Q: The target is the glycan binding protein Y3-like domain-containing protein from Exidia glandulosa HHB12029, or possibly one domain of it: MRVLLISCVITLGLFVRGTRAGCFGGNGQVLDCSAHIDPFCTTQTTAFAAGDTLHACYGQEGHRCDLMTQNLGTANTSKFNDCVTAMNLMQIQCNGMGGTFQVGNFLYTYDPNSPTCALLD

The starting binder is a nanobody, numbered sequentially along its chain: QVQLVESGGRLVQTGGSLRLSCAASGDISSLKYVGWFRQAPGKEREFVAAIRTDIRLLYYADSVAGRFTISRDNAKNTVALQMNSLKPEDTAIYYCAANTKESIYEDWDYWGQGTQVTVSS

Modelled complex:
């Protein structure tokens, strides 16, 4: 129950087992990407093949927000509520630095970053 | 050659929603990016959103991030722009564009004729 209690400070972890949120450390970009969580998670309505990744880059204030969902298991659909809960967990727990969090077989990434999206290629 | 035909532009009220569609035809297998630009009266054309065709990678400009969602329907060879929480500042001619180049940063190869979006106060 101790891991669940740590996760219960963050509502999602109470009922999901398997992994912890991994916050990015060091000198990452501090940026509030929370406005993009609901729009991004709405794009999860289609099935993910095994290993499939959805990546959205949101430009913000000359920087960017990278939000990702990766299926680590067999073909399945990411649930909207799991996506939103995982993203909010990382936003709150990771002090603006971002991180990763796994729910079932889906790995979610919340990553404030630089520079803006137009420069990624 | 590639042809792009936009649809869905109309007058909407502030706070409203609108969905634009772009149908692509011709040699679409060569396209690397499909996306949306807009041009308001007296302003330069600006990037809005794009999707990379070979992987699920989405790009959003700062001005629309969190409000607009780009999506692709492979069965119909269409790209849609869902516009929520519309503001008067979103008033513009919206252009569908497509690019065969690795860089999204300058001239795109193909352009539609544009569809007018007007957001009233």
């Amino acid at each position: 129950m101790r891991v669940l209690l740590i996760s219960c400070v963050i509502t999602l972890g109470l009922f999901v087992r398997g992994t912890r949120a991994g916050c990015f450390g060091g000198n990452g970009q501090v940026l509030d990407c929370s406005a993009h969580i609901d729009p991004f998670c709405t794009t999860q309505t289609t099935a993910f093949a095994a290993g499939d990744t959805l990546h959205a880059c949101y430009g913000q204030e000359g920087h960017r927000c990278d939000l990702m969902t990766q299926n680590l298991g067999t073909a399945n659909t990411s649930k909207f509520n799991d996506c939103v809960t995982a993203m909010n967990l990382m936003q709150i727990q990771c002090n603006g630095m971002g991180g990763t969090f796994q729910v079932g077989n889906f790995l979610y990434t919340y990553d404030p970053n630089s520079p803006t999206c137009a420069l990624l290629d | 050659q590639v042809q792009l035909v936009e649809s869905g532009g109309r007058l909407v009220q502030t706070g409203g929603s609108l969905r634009l569609s772009c149908a692509a035809s011709g040699d679409i297998s060569s396209l690397k990016y499909v996306g949306w630009f807009r041009q308001a009266p007296g302003k330069e054309r600006e990037f809005v959103a794009a999707i990379r065709t070979d992987i699920r990678l989405l790009y959003y400009a700062d001005s629309v991030a969190g409000r607009f969602t780009i999506s692709r329907d492979n069965a119909k060879n269409t790209v849609a722009l869902q516009m929520n929480s519309l503001k008067p500042e979103d008033t513009a001619i919206y252009y569908c564009a497509a690019n065969t180049k690795e860089s999204i940063y300058e001239d795109w190869d193909y352009w539609g004729q544009g569809t007018q979006v007007t957001v009233s106060s």

A: Nothing here is measured, and every structure and effect on binding is a computed prediction.

Q: What happens with valine in place of Leu58 and histidine in place of Tyr59, both in the binder's CDR2?

A: The mutant scores below the starting design and is set aside. Neither design has a reliably modelled position on the target, so contacts cannot explain the drop, and the two mutations cannot be judged separately.

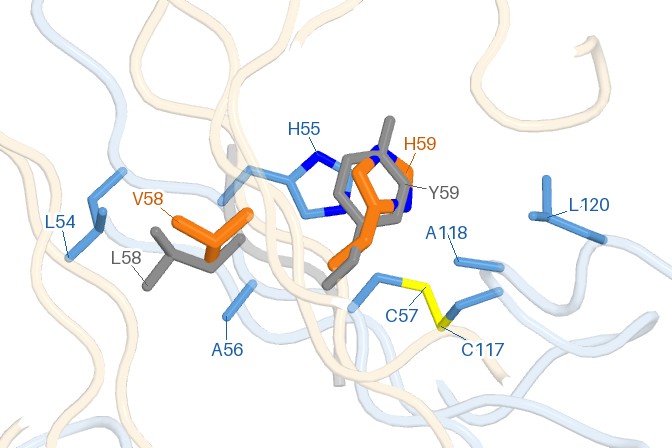
Valine in place of Leu58 and histidine in place of Tyr59 near target Leu54 to Cys57, with old side chains gray, new ones orange and target residues blue. Throughout, dashed lines are the polar contacts of just the one model drawn; a bond that most other predictions lack is treated as absent in the text.

Q: What about isoleucine in place of Leu57 in CDR2, with lysine in place of Glu102 in CDR3?

A: This pair is also disfavored by the calculation. One mutation reshapes a hydrophobic side chain and the other reverses a charge, but the placement stays uncertain and either could be responsible.

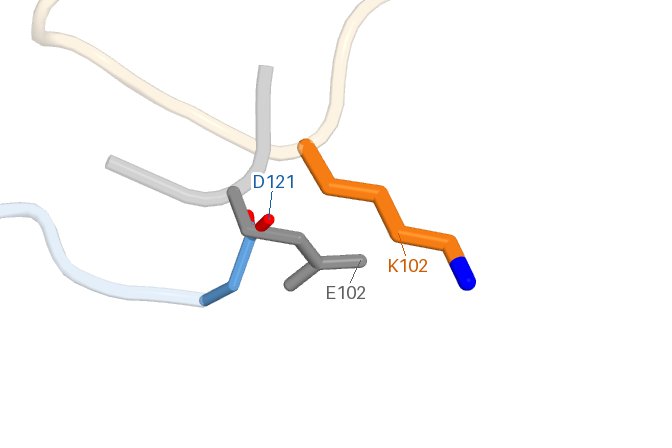
Lysine in place of Glu102, with target Asp121.

Q: Suppose the binder has leucine in place of Arg56 and phenylalanine in place of Leu58.

A: It is a poorer predicted binder than the start. CDR2 loses a positive charge and gains an aromatic ring, still without settling into a dependable pose.

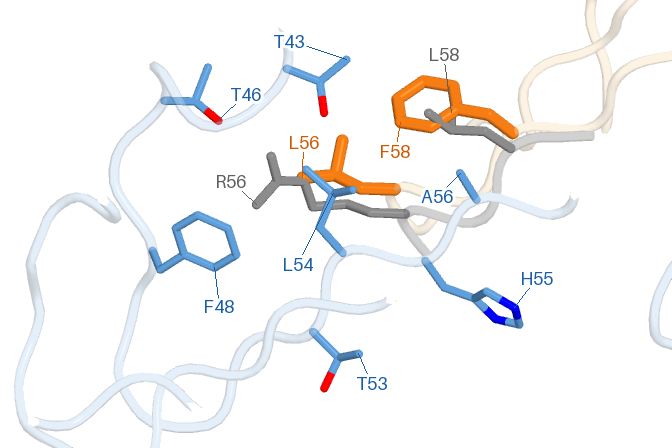
Leucine in place of Arg56 and phenylalanine in place of Leu58, with target residues including Thr46, Leu54 and His55.

Q: And leucine in place of Arg56 alone?

A: That is predicted to be harmful too, so this mutation is enough to cause a drop. The value of Phe58 remains open, and there are no trustworthy contacts to interpret.

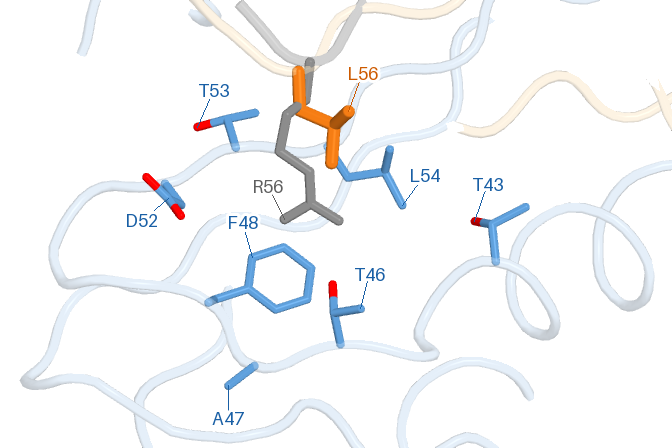
Leucine in place of Arg56, with target residues including Thr46, Asp52 and Leu54.

Q: How does tyrosine in place of Arg56 fare?

A: It scores below the start. Tyrosine is large and can form hydrogen bonds, but the unresolved pose does not reveal why it falls short of arginine.

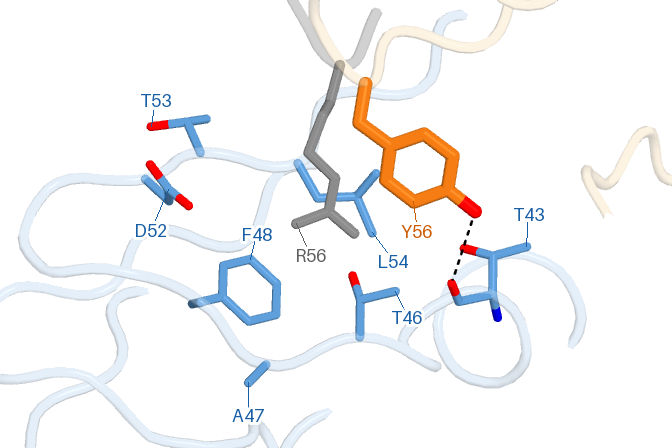
Tyrosine in place of Arg56, with target residues including Thr46, Asp52 and Leu54.

Q: What about glycine in place of Arg56?

A: The mutant is predicted to bind worse. Glycine removes the side chain and loosens the backbone, though the placement is again too doubtful to suggest a cause. The starting sequence remains the best design so far.

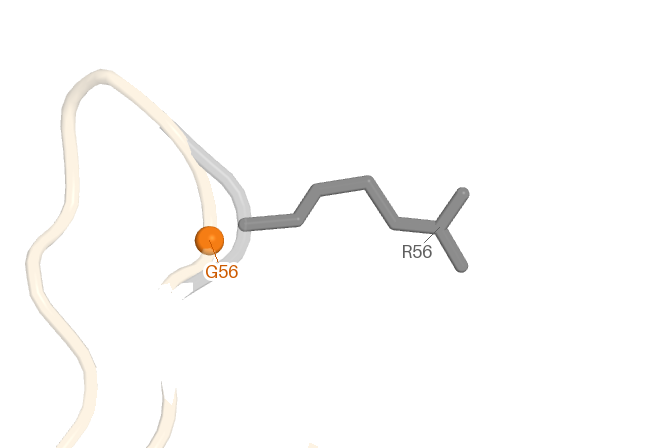
Glycine in place of Arg56, with the old binder laid onto the new pose and no target residue close enough to draw.

Q: What comes of threonine in place of Leu57 together with arginine in place of Tyr105 in CDR3?

A: This is a better predicted binder and becomes the best design so far. A defined pose now emerges, in which binder Thr57 rests against target His55, while binder Arg105 finds no consistent partner. Since the mutations arrive together, neither can take the credit alone, and both are carried forward.

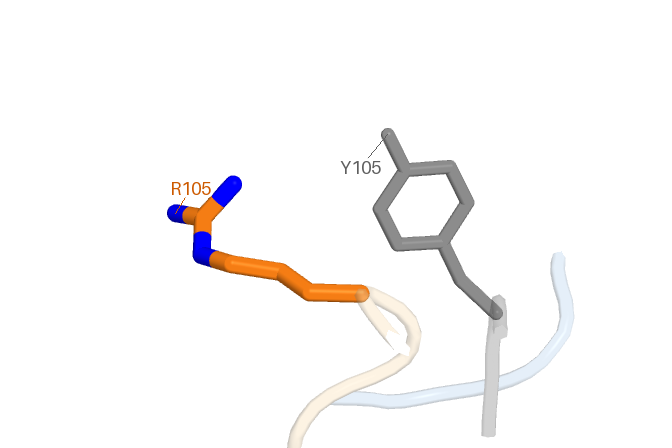
Arginine in place of Tyr105, with the old binder laid onto the new pose and no target residue close enough to draw.

Q: On that background, what does phenylalanine in place of Leu58 do?

A: It scores far above the best design so far and is kept. Binder Leu58 makes backbone hydrogen bonds with target His55 and Cys57, as neighboring strands of a sheet do, and touches target Ala56. Phenylalanine keeps the hydrogen bonds but loses the Ala56 contact.

The new contacts appear elsewhere: the binder's framework residue Phe47 meets target Ala118, and binder Tyr59 lies against target Cys57 and Cys117. The ring may therefore help indirectly, by seating the surrounding surface more snugly. Its earlier pairing with Leu56, on a different background, gives no sign of this benefit.

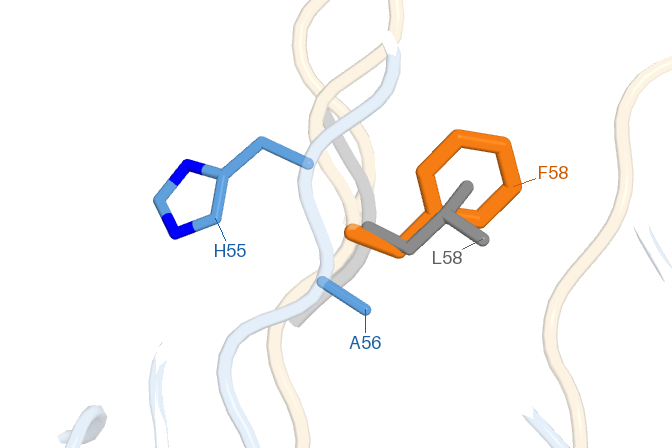
Phenylalanine in place of Leu58, with target His55 and Ala56.

Q: What is the effect of leucine in place of Arg105?

A: The calculation disfavors it, so arginine stays. In the design carrying Phe58, binder Arg105 lies along target Leu119 and Leu120 and forms a salt bridge with Asp121, at the end of the target chain. Leucine touches Leu119 and Asp121, but gives up the Leu120 contact and cannot make the salt bridge. Binder Phe58 regains contact with target Ala56, which does not make up the difference. Arginine probably suits this spot because its long stem can lie against leucines while its charged tip reaches the acid.

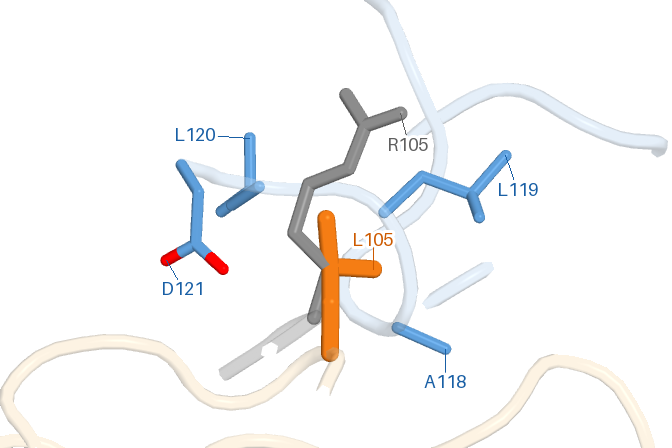
Leucine in place of Arg105, with target Ala118, Leu119, Leu120 and Asp121.

Q: How about glutamate in place of Arg56?

A: That mutation is predicted to be harmful and is dropped. Binder Arg56 forms a hydrogen bond to target Thr46 and a salt bridge with Asp52, leans on Leu54, and bonds backbone to backbone with His55. Glutamate retains only the Leu54 contact and the backbone bond. It also brings a negative charge toward Asp52, so repulsion may add to the cost.

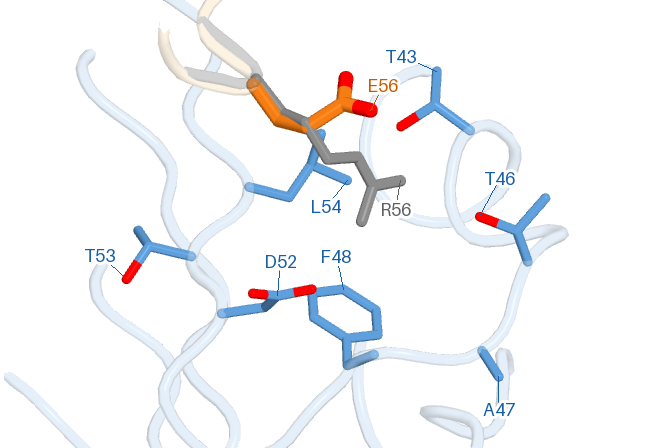
Glutamate in place of Arg56, with target residues including Thr46, Asp52 and Leu54.

Q: And lysine in place of Arg56?

A: This one is predicted to be harmless, scoring about level with the best design so far, which keeps its arginine. Lysine preserves the salt bridge with target Asp52 and the backbone bond with His55, but loses the contacts with Thr46 and Leu54. Those seem dispensable, at least while the charge pair remains.

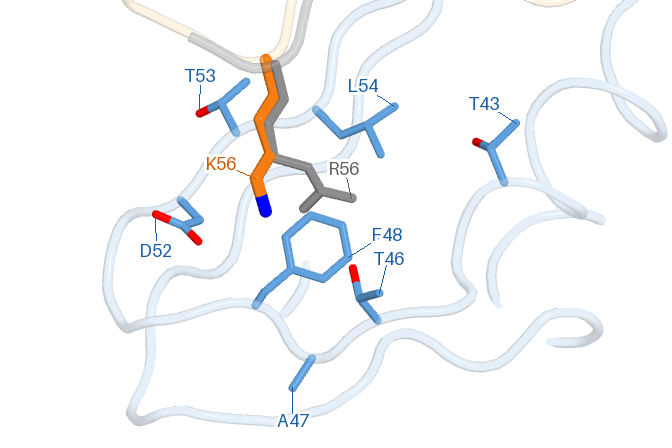
Lysine in place of Arg56, with target residues including Thr46, Asp52 and Leu54.

Q: What happens with valine in place of Thr57?

A: The mutant is predicted to bind worse, and threonine is retained. Valine has nearly the same shape, with a methyl group instead of the hydroxyl, and both residues touch target His55. Elsewhere, binder Phe58 picks up target Ala56, while binder Ser103 in CDR3 loses contact with target Asp121. The hydroxyl may help set how the binder sits, although no hydrogen bond from it to the target is seen.

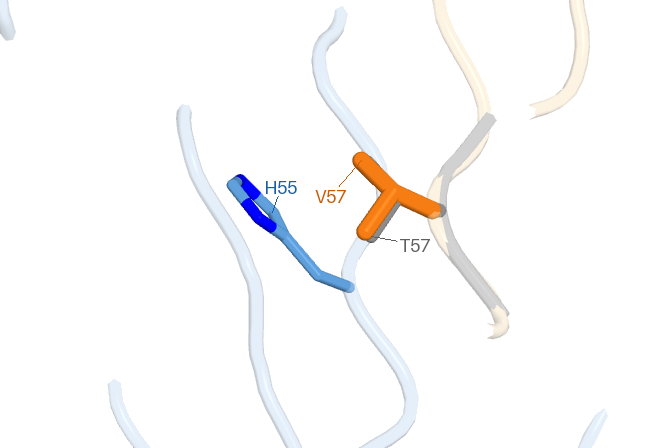
Valine in place of Thr57, with target His55.

Q: What does isoleucine in place of Arg56 give?

A: It scores about the same as the best design so far and is not adopted. Isoleucine loses the links to target Thr46 and Asp52 but keeps the Leu54 contact and the backbone bond with His55, so the salt bridge appears not to be essential. Glutamate keeps those same contacts yet scores lower, which points to its negative charge as the problem. The poorer result for the similar leucine comes from the starting background, so the two are not directly comparable.

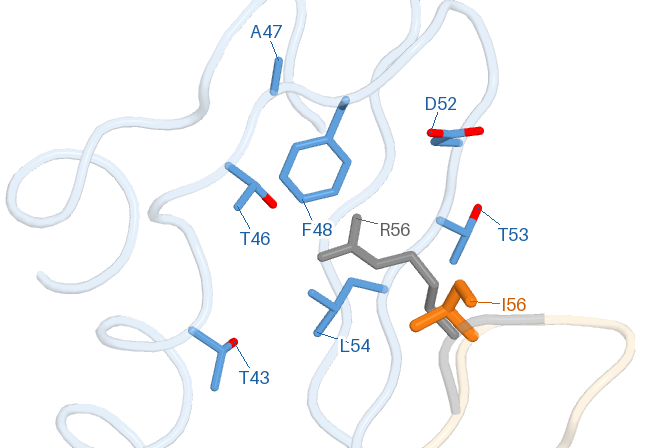
Isoleucine in place of Arg56, with target residues including Thr46, Asp52 and Leu54.

Q: What about lysine in place of Ile55, also in CDR2?

A: It is favored by the calculation and becomes the best design so far. Neither side chain keeps up any contact with the target, so contacts do not explain the gain. A charged residue may simply suit an exposed position better than a hydrophobic one, but that is conjecture.

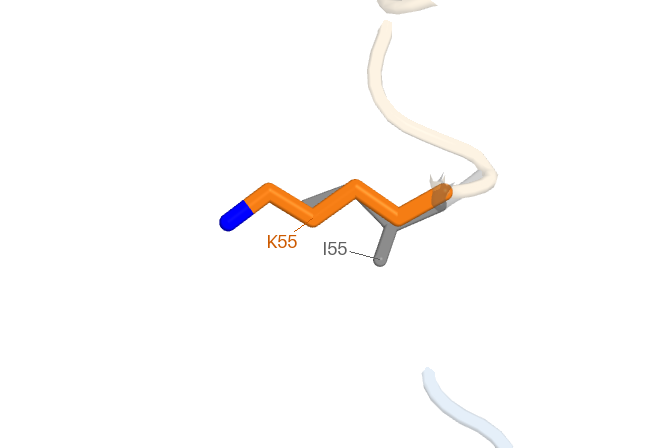
Lysine in place of Ile55, with no target residue close enough to draw.

Q: With Lys55 present, what does leucine in place of Thr57 do?

A: Restoring the original leucine gives a poorer predicted binder, so threonine stays. Leucine still touches target His55, but binder Ile104 in CDR3 loses its backbone hydrogen bond with target Leu120. As with valine, a purely hydrophobic residue at 57 comes with a lost contact between CDR3 and the target's tail, suggesting that threonine helps align the two parts of the interface. This comparison supports Thr57 in its own right, at least on this background.

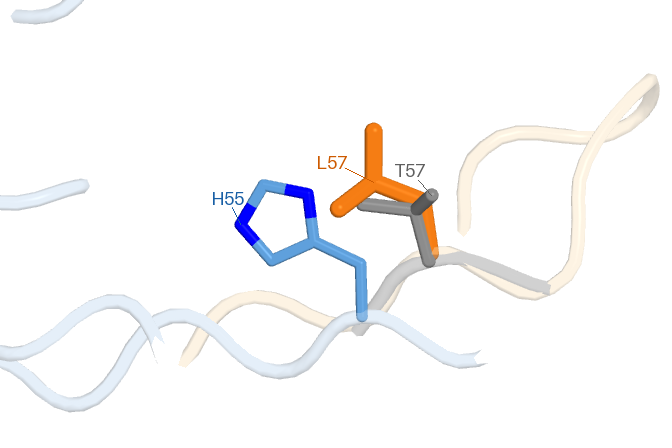
Leucine in place of Thr57, with target His55.

Q: Which design is best overall?

A: It is the one with lysine in place of Ile55, threonine in place of Leu57, phenylalanine in place of Leu58 and arginine in place of Tyr105. It is predicted to bind far better than the start, with a confidently modelled interface.

Its sequence is: QVQLVESGGRLVQTGGSLRLSCAASGDISSLKYVGWFRQAPGKEREFVAAIRTDKRTFYYADSVAGRFTISRDNAKNTVALQMNSLKPEDTAIYYCAANTKESIREDWDYWGQGTQVTVSS

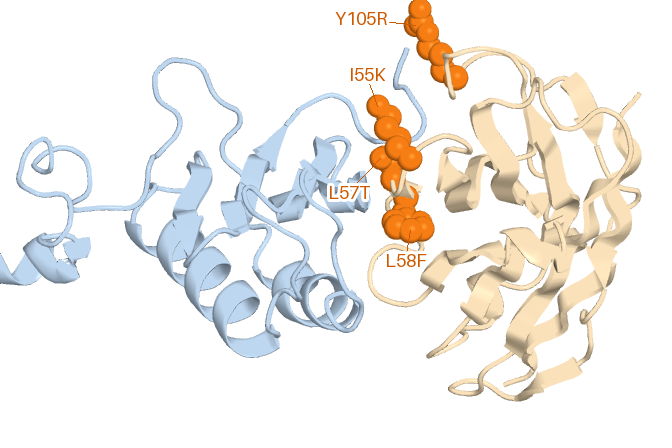
The whole final complex, with the target pale blue, the binder pale orange and the side chains that differ from the start as orange spheres.

Q: What does this target want from a binder?

A: The predictions favor a binder that pairs its backbone with the target strand from His55 to Gly59, here through binder Arg56, Phe58 and Tyr60. Aromatic side chains line this region: binder Phe58 lies against target Leu54 in the final model, Tyr59 against Cys57, Cys117 and Leu120, and Tyr60 against Tyr58. The framework contributes too, with binder Phe47 on target Ala118, Ala65 on Tyr58, and Asp62 hydrogen bonding to Thr116 and the backbone of Glu61 and Gly62. Meanwhile binder Ser103, Ile104 and Arg105 hold the target's tail, hydrogen bonding to the Leu120 backbone, with Arg105 also pairing with Asp121.

Among the positions varied, the calculation prefers phenylalanine at 58, small polar threonine at 57, long, positively charged arginine at 105 and, for unclear reasons, lysine at 55. Position 56 accepts arginine, lysine or isoleucine once the pose is established. The choices predicted to be worth avoiding are an acidic residue at 56 near target Asp52, valine or leucine at 57, and leucine at 105, which forfeits the salt bridge to target Asp121.